# Interface mutations in a nanobody designed against an HxlR-type protein

The starting design is a 121-residue nanobody modelled against the helical face of an HTH hxlR-type domain-containing protein from Pseudomonadota. All structures and binding effects described here come from computation, not measurement.

Target: MSKLFDITLREDRVLLDLLGDKWTILVFGSLCDHQGRRRFNAIRRDISGISQKSLIQCLRRLERNGLVKRHVIDTAPLGVEYSFTELGRTLNEPVSSLLAWTAAYGGAVRAAQNAHDERISTFEQRDSRQSA

Starting design: EVQLVESGGGLVQAGGSLRLSCAASGRTELTLRMGWFRQAPGKERTFVARINFLLDTTYYADSVKGRFTISRDNAKNTVYLQMNSLKPEDTAIYYCAAKIFSFYGSEYDYWGQGTQVTVSS

A model of the two together, with the target as the first chain:
Amino acid sequence: MSKLFDITLREDRVLLDLLGDKWTILVFGSLCDHQGRRRFNAIRRDISGISQKSLIQCLRRLERNGLVKRHVIDTAPLGVEYSFTELGRTLNEPVSSLLAWTAAYGGAVRAAQNAHDERISTFEQRDSRQSA
Amino acid sequence: EVQLVESGGGLVQAGGSLRLSCAASGRTELTLRMGWFRQAPGKERTFVARINFLLDTTYYADSVKGRFTISRDNAKNTVYLQMNSLKPEDTAIYYCAAKIFSFYGSEYDYWGQGTQVTVSS
């Protein structure tokens, strides 16, 4: 039995909101690069520009939604490792589709951004010269 | 269903340079990382260098750090290994490998046929 997507359902929107976070895809990339399992500090090193606070918040949201699980590693000092859950792995197809789109069309998007920014810059130059 | 073809191997004197290329074709839009491995006669295949396309990171084996550089050309689906200051111990068949972005995959999913690099003293 198939169920139609309903954007008004709160649980449907929670997953969309989670995937819209700028760090979530990169955390998935770090885990995927290492067979779905990686220590906290290694994930942080993999992701240029992420703060410890941002990574903690991202991983806690993923854990709360059942997409990753946290493991305490008995080392000195104690370490923390994260891995995909079975539920988390169900995101393989939708996340892969988004990345494939970005790979195919990212150049076109950048070109559109550049064209827009040139138009806005030209308009702002004309507008500032006309004020008097 | 990614195909990898290496090129650029050959014979070079110690201290010389070579640039290897790995052209990827087929369904390449999900390639997460590509890497280079090498195998000397009678020895196990060993890691040389890799580049991750999503995270924009590179890693090198200690034996090649400072001498080898992995890079890519976004327009050509091609990864390069620039090998400088070559030594006789760099002599090997060099293999390109690729890993697809997947929550289920292994370390590397596709391998090329290899290209021979021979460094004479």
């Amino acid at each position: 039995m198939s169920k139609l997507f309903d954007i008004t359902l709160r649980e449907d929107r929670v997953l969309l909101d989670l995937l819209g976070d700028k760090w979530t895809i990169l955390v998935f990339g770090s885990l995927c690069d290492h067979q779905g399992r990686r220590r906290f500090n290694a994930i942080r090193r993999d992701i240029s520009g992420i703060s410890q606070k941002s990574l903690i918040q991202c991983l806690r949201r993923l854990e709360r939604n059942g997409l990753v699980k946290r493991h305490v590693i008995d080392t000195a000092p104690l370490g923390v490792e994260y891995s995909f859950t079975e539920l988390g792995r169900t995101l393989n197809e939708p996340v892969s589709s988004l990345l494939a789109w970005t790979a195919a069309y990212g150049g076109a998007v950048r070109a559109a951004q550049n064209a827009h920014d040139e138009r806005i810059s030209t308009f702002e130059q004309r507008d500032s010269r006309q004020s008097a | 269903e990614v195909q990898l073809v290496e090129s650029g191997g050959g014979l070079v004197q110690a201290g010389g340079s070579l640039r290897l290329s790995c052209a990827a074709s087929g369904r390449t839009e999900l390639t997460l990382r590509m890497g280079w491995f090498r195998q000397a006669p009678g020895k196990e295949r060993t890691f040389v260098a890799r580049i991750n396309f999503l995270l924009d990171t590179t890693y090198y084996a200690d034996s090649v750090k400072g001498r080898f550089t992995i890079s890519r050309d976004n327009a050509k689906n091609t990864v390069y290994l620039q090998m400088n200051s070559l030594k006789p111990e760099d002599t090997a068949i060099y293999y390109c490998a690729a890993k697809i972005f997947s929550f289920y995959g292994s370390e590397y999913d596709y391998w090329g046929q290899g290209t021979q690099v021979t460094v004479s003293s």

Numbering is sequential along each chain rather than by an antibody scheme, and residues are the binder's unless assigned to the target. In CDR1, Arg33 forms a salt bridge with target Asp33. In CDR2, Leu54 and Leu55 cover target Leu26. In CDR3, Phe101 lies against target Val95 and Leu99, while Phe103 occupies a pocket lined by target Phe28, Cys32, Phe84, Leu91 and Val95. Each variant is compared with its parent sequence, the best design up to that point.

## Glycine at 33, leucine at 50, valine at 99

With glycine in place of Arg33, leucine in place of Arg50 and valine in place of Lys99, predicted affinity falls sharply. No reliable binding mode emerges. Three positive charges near target Asp33 disappear together, including its salt-bridge partner, which may leave that acid poorly compensated. The parent sequence is retained.

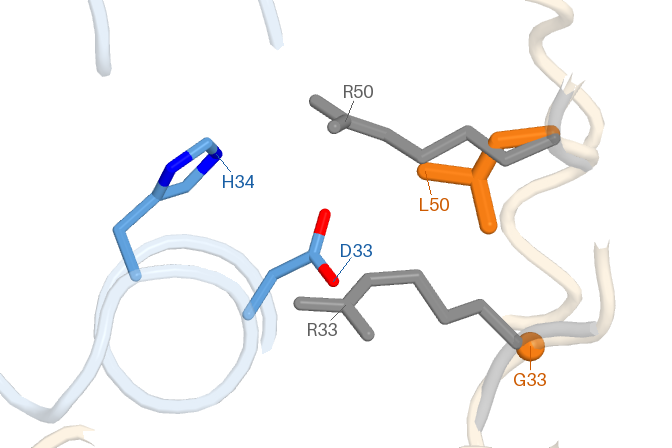
Leucine in place of Arg50 and glycine in place of Arg33, laid onto the parent's pose near target Asp33 and His34, with old side chains gray, new ones orange and target residues blue. The close-ups each come from a single predicted structure, whose polar contacts are dashed; the text goes by what most predictions agree on, which may be fewer bonds.

## Isoleucine at 30, serine at 104

Carrying isoleucine in place of Leu30 and serine in place of Tyr104, the binder forms a weaker predicted interaction than its parent. Ile30 trades target Ser96 and Ala100 for Leu99. Ser104 only grazes target Arg89, losing the tyrosine's backbone hydrogen bond and ring packing, a plausible cost. Neither mutation is kept.

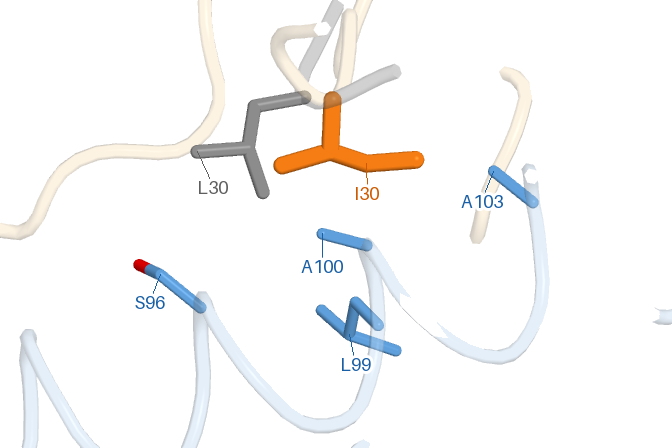
Isoleucine in place of Leu30, with target Ser96, Leu99 and Ala100.

## Tyrosine at 54 and 55

This variant has tyrosine in place of both Leu54 and Leu55; computed affinity is greatly decreased. Both rings reach target Gly29, and Tyr55 hydrogen-bonds to the target backbone at Leu26 and Ser30, while Glu107 loses its bond to target Gln35. The added contacts leave so large a decline unexplained. Both leucines stay.

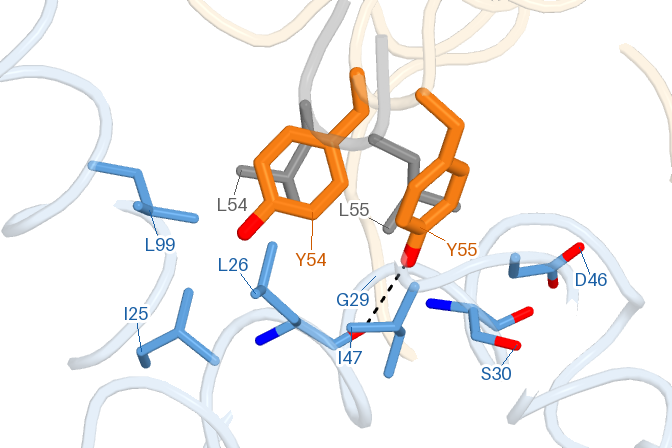
Tyrosine in place of Leu54 and Leu55, with target Leu26, Gly29, Ser30 and Asp46.

## Aspartate at 33, asparagine at 55

With aspartate in place of Arg33 and asparagine in place of Leu55, predicted affinity holds. The new acid faces target Asp33, but Arg50 takes over the salt bridge, possibly offsetting the repulsion. Asn55 exchanges nonpolar packing for a hydrogen bond to the backbone of target Asp46. The parent sequence stands.

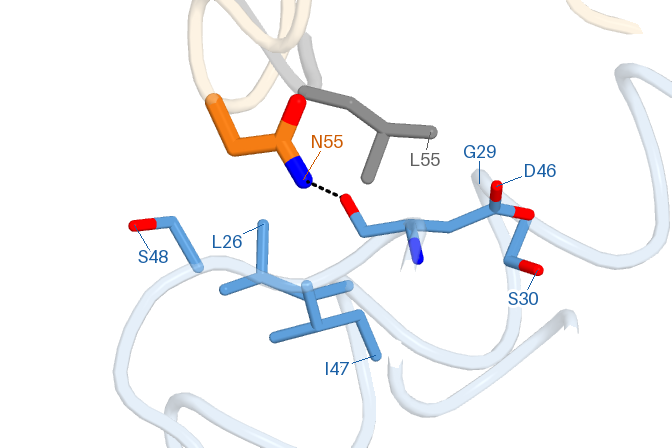
Asparagine in place of Leu55, with target Leu26, Ser30 and Asp46.

## Tyrosine at 54, aspartate at 103

Carrying tyrosine in place of Leu54 and aspartate in place of Phe103, the binder is expected to bind far more weakly. It finds no dependable pose. Burying a carboxylate in the target's nonpolar pocket would be costly, although Tyr54, also present in an earlier decline, may contribute. Both are discarded.

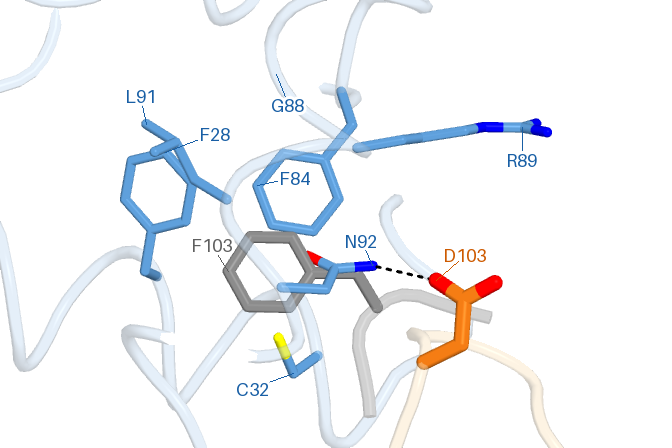
Aspartate in place of Phe103, with target Phe28, Cys32, Phe84 and Leu91.

## Isoleucine at 31, glutamine at 32

This variant has isoleucine in place of Thr31 and glutamine in place of Leu32; modelled affinity is increased. Position 31 makes no consistent target contact either way, and Gln32 only brushes target Cys32 and Asp33, where leucine packed. Leu54 gains target Leu99, while Leu30 loses target Ser96 and Ala100. These shifts offer no clear explanation. The variant becomes the parent sequence.

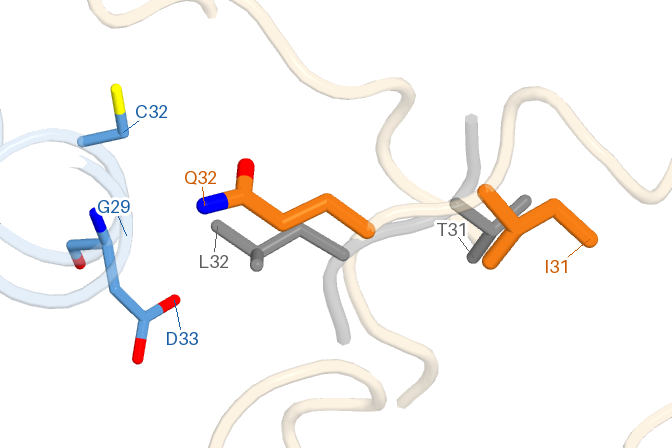
Glutamine in place of Leu32 and isoleucine in place of Thr31, with target Gly29, Cys32 and Asp33.

## Glycine at 29, arginine at 59, phenylalanine at 104

With glycine in place of Glu29, arginine in place of Tyr59 and phenylalanine in place of Tyr104, computed affinity is essentially unchanged. Gly29 gives up packing on target Ala100 and Ala104, and Arg59 replaces hydrogen bonds to target His34, Arg38 and Asp46 with a like charge near Arg38. Phe104 preserves the ring contacts. Renewed Leu30 packing may compensate for the losses. Nothing is carried forward.

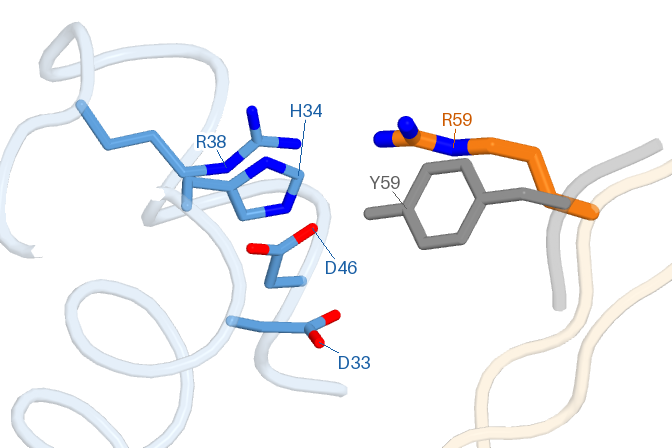
Arginine in place of Tyr59, with target His34, Arg38 and Asp46.

## Phenylalanine at 32, leucine at 33

Carrying phenylalanine in place of Gln32 and leucine in place of Arg33, the binder forms a stronger predicted interaction. Phe32 settles against target Gly29, Cys32 and Asp33, where the missing side chain of glycine plausibly leaves room for a ring. Leu33 touches target Asp33 without a salt bridge, and Phe101 gains a backbone hydrogen bond to target Ser96. Both mutations enter the parent sequence.

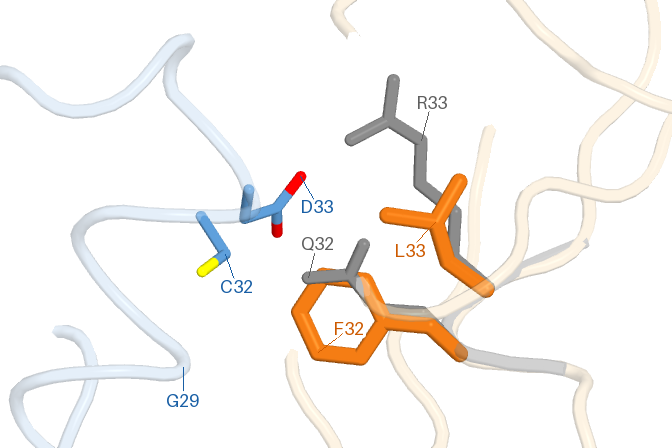
Phenylalanine in place of Gln32 and leucine in place of Arg33, with target Gly29, Cys32 and Asp33.

## Valine at 29, tyrosine at 103, histidine at 104

This variant has valine in place of Glu29, tyrosine in place of Phe103 and histidine in place of Tyr104; predicted affinity is much lower. Val29 keeps the same partners. Tyr103 loses target Phe28, Cys32, Leu91 and Val95 and its backbone hydrogen bonds, suggesting that the pocket accommodates a hydroxyl poorly. His104 makes no lasting contact. All three are dropped.

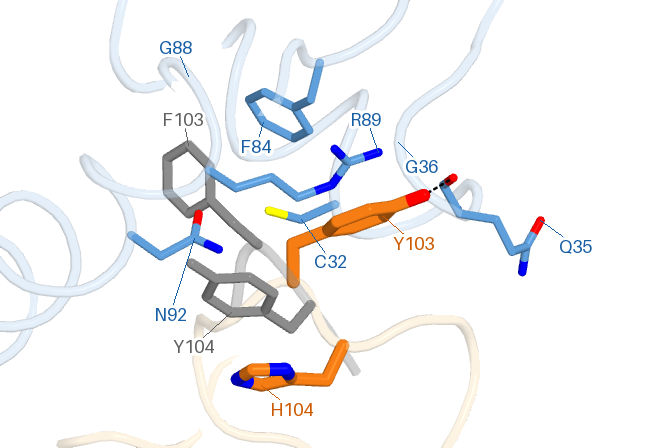
Tyrosine in place of Phe103 and histidine in place of Tyr104, with target Phe84, Arg89 and Asn92.

## Methionine at 54, tyrosine at 57

With methionine in place of Leu54 and tyrosine in place of Thr57, expected affinity drops steeply. Met54 additionally reaches target Ile25 and Gly29, and Tyr57 hydrogen-bonds to target Asp33. However, Glu29 loses contacts and Phe101 its backbone bond, so the larger residues may displace the other loops. The parent sequence remains.

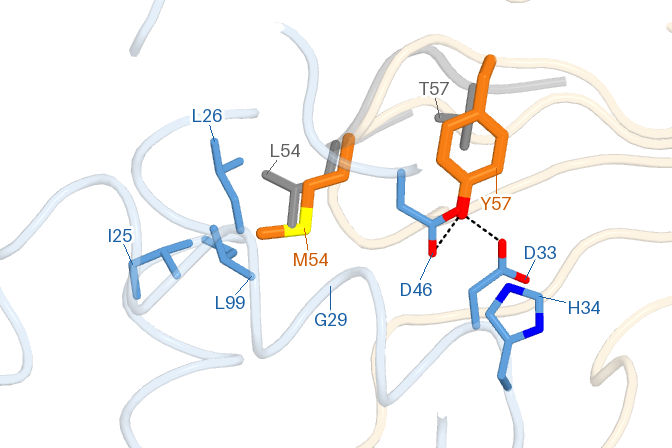
Methionine in place of Leu54 and tyrosine in place of Thr57, with target Ile25, Leu26, Asp33 and Asp46.

## Phenylalanine at 33, aspartate at 52, tyrosine at 102

Carrying phenylalanine in place of Leu33, aspartate in place of Asn52 and tyrosine in place of Ser102, the binder has a far weaker modelled interaction. Its placement becomes uncertain. Asp52 turns a hydrogen-bond partner of target Asp33 into a like charge, and two new rings may crowd the interface. None is adopted.

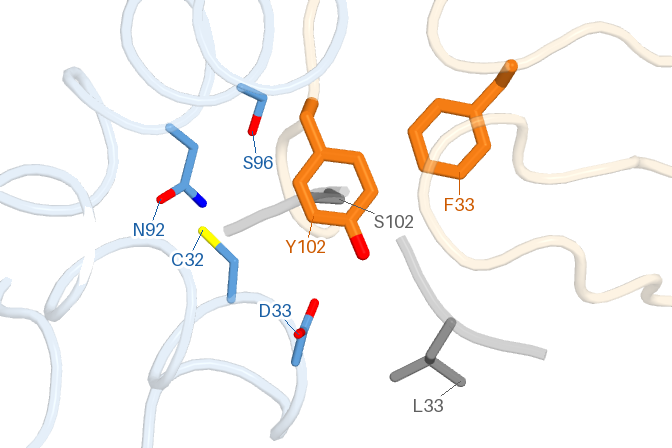
Tyrosine in place of Ser102 and phenylalanine in place of Leu33, with target Cys32, Asp33 and Asn92.

## Tyrosine at 101, leucine at 103

This variant has tyrosine in place of Phe101 and leucine in place of Phe103; computed affinity is decreased. Tyr101 keeps its packing but loses the backbone bond to target Ser96. Leu103 keeps its backbone bonds yet misses target Phe28, Leu91 and Val95, and is probably too short for the pocket. Both phenylalanines stay.

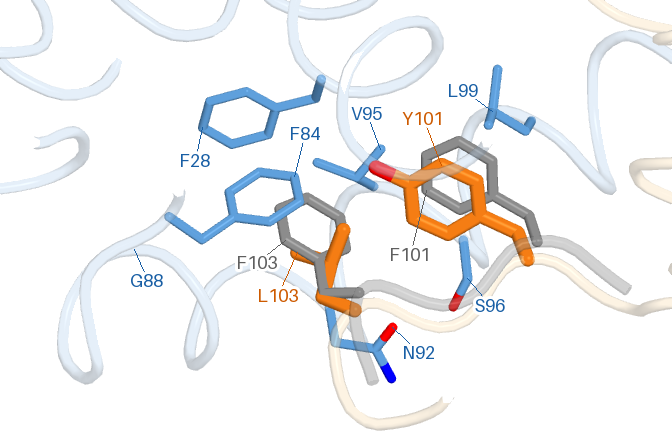
Leucine in place of Phe103 and tyrosine in place of Phe101, with target Phe28, Phe84, Val95 and Leu99.

## Valine at 55, phenylalanine at 104

With valine in place of Leu55 and phenylalanine in place of Tyr104, predicted affinity decreases. Val55 no longer reaches target Ser30, Phe104 cannot hydrogen-bond to the backbone of target Arg89, and Phe32 slips off target Gly29. Phe104 was tolerated earlier, which tentatively implicates the shorter valine. Neither is retained.

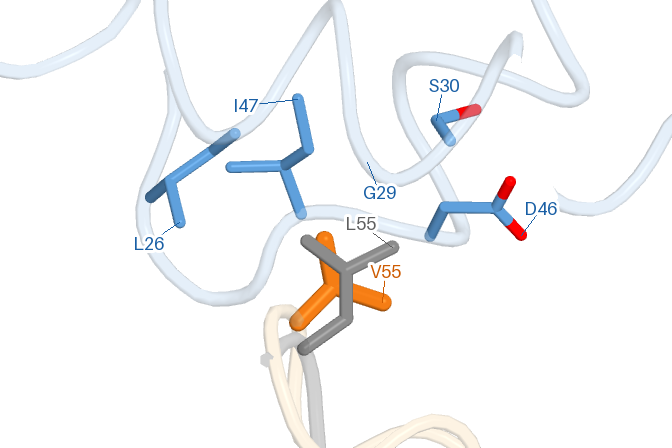
Valine in place of Leu55, with target Leu26, Gly29 and Ser30.

## Arginine at 33, methionine at 103, aspartate at 106

Carrying arginine in place of Leu33, methionine in place of Phe103 and aspartate in place of Ser106, the binder is predicted to bind more strongly. Arg33 restores the salt bridge and backbone hydrogen bond to target Asp33. Met103, long and flexible, reaches the pocket residues that leucine missed and preserves the backbone bonds. Asp106 touches target Gln35, as serine did. Their separate contributions are unresolved, and all three join the parent sequence.

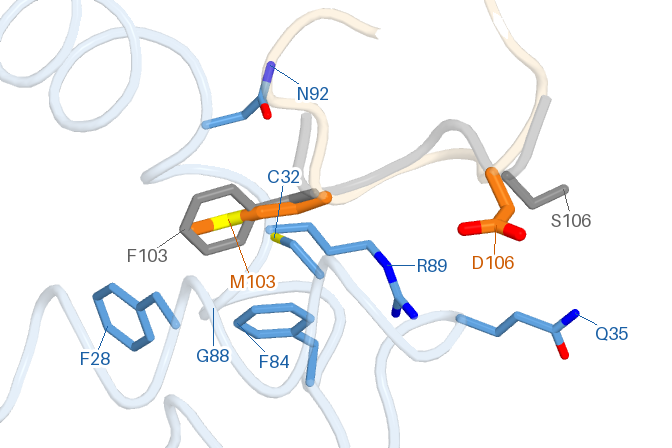
Methionine in place of Phe103 and aspartate in place of Ser106, with target Phe28, Gln35, Phe84 and Asn92.

## Glycine at 57, tryptophan at 102

This variant has glycine in place of Thr57 and tryptophan in place of Ser102; modelled affinity is markedly reduced. Gly57 loses target Asp46. Trp102 gains a backbone bond to target Ser96, but Phe101 and Met103 both leave target Val95, suggesting that the bulky ring dislodges its neighbours. Both are rejected.

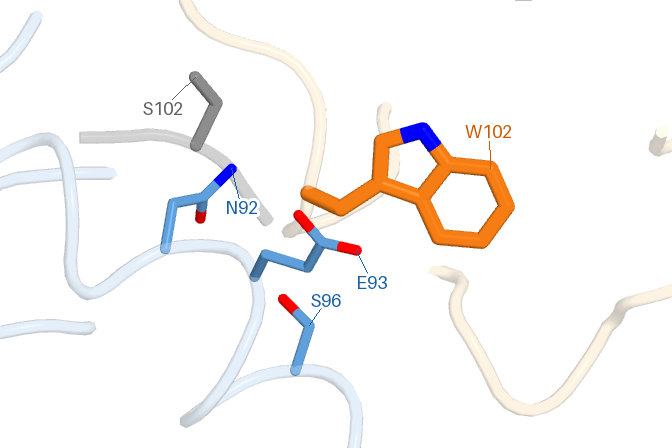
Tryptophan in place of Ser102, with the old binder laid onto the new pose near target Asn92, Glu93 and Ser96.

## Serine at 59, lysine at 106

With serine in place of Tyr59 and lysine in place of Asp106, computed affinity falls substantially. Position 59 has no stable target contact in either design, and Lys106 loses target Gln35. Charge reversal may matter, but the contacts scarcely account for the size of the effect. The parent sequence is unchanged.

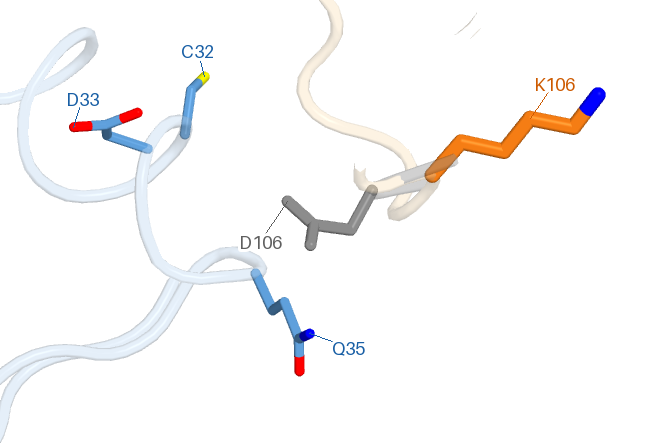
Lysine in place of Asp106, with target Cys32, Asp33 and Gln35.

## Tyrosine at 32 and 33, tryptophan at 101

Carrying tyrosine in place of both Phe32 and Arg33 and tryptophan in place of Phe101, the binder forms a weaker predicted interaction. Tyr32 hydrogen-bonds to the backbone of target Gly29 and Trp101 to target Asn92, while Tyr33 forfeits the salt bridge. Since earlier variants tolerated losing that bridge, crowding by the rings may contribute. None is kept.

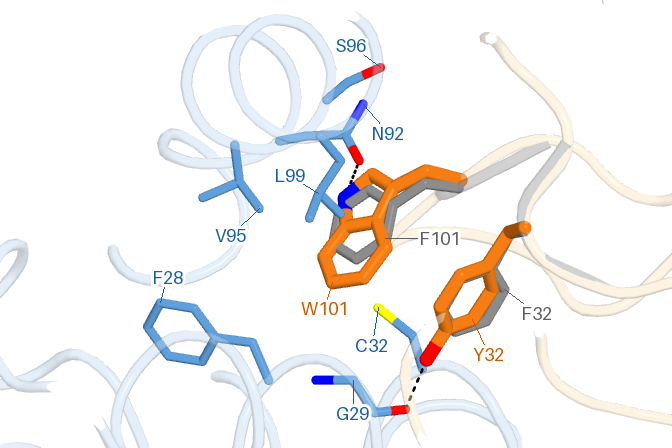
Tryptophan in place of Phe101 and tyrosine in place of Phe32, with target Phe28, Gly29, Cys32 and Asn92.

## Methionine at 54, serine at 106

This variant has methionine in place of Leu54 and serine in place of Asp106; expected affinity is decreased. Met54 again extends to target Ile25 and Gly29, and Ser106 still touches target Gln35. The contacts reveal no cause, although Met54 also accompanied an earlier decline. The parent sequence is retained.

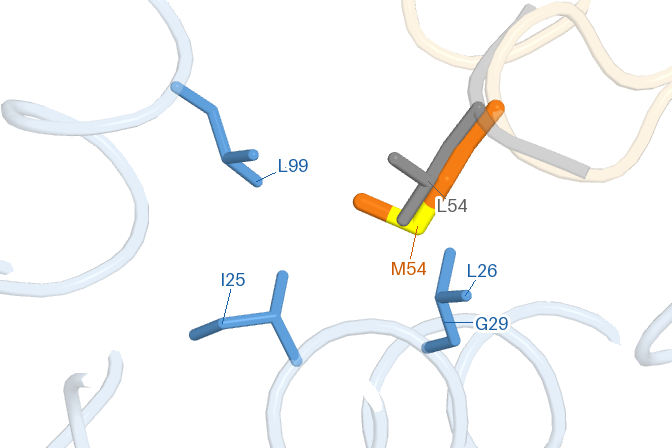
Methionine in place of Leu54, with target Ile25, Leu26, Gly29 and Leu99.

## What the predictions favor

The best design differs from the start by Ile31, Phe32, Met103 and Asp106. Its interface is confidently modelled, and its predicted binding is far stronger.

Final design: EVQLVESGGGLVQAGGSLRLSCAASGRTELIFRMGWFRQAPGKERTFVARINFLLDTTYYADSVKGRFTISRDNAKNTVYLQMNSLKPEDTAIYYCAAKIFSMYGDEYDYWGQGTQVTVSS

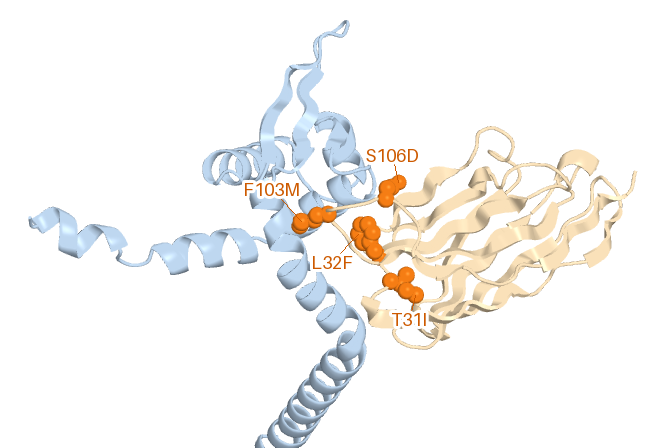
The final complex, with the target pale blue, the binder pale orange and side chains that differ from the start as orange spheres.

Because mutations always came in groups, individual preferences remain inferences. The predictions favor methionine or phenylalanine at 103, filling the target's nonpolar pocket while the backbone hydrogen-bonds to target Arg89 and Asn92. Phenylalanine suits 101, against target Val95 and Leu99, and a small serine suits 102. At 104, a tyrosine ring covers target Arg89 and Asn92, with phenylalanine sometimes tolerated.

Around target Asp33, the favored arrangement combines Phe32 packing, an Asn52 hydrogen bond and positive charge from Arg33 and Arg50, although Arg33 itself is replaceable. Leucines at 54 and 55 cover target Leu26, threonine at 57 meets target Asp46, and aspartate at 106 sits beside target Gln35.

The predictions disfavor polar or short side chains at 103, larger residues at 54, 101 or 102, lysine at 106, and removing all the positive charge near target Asp33. Extra contacts from bulkier side chains often accompany weaker predicted binding, so this target appears to reward close fit over added size.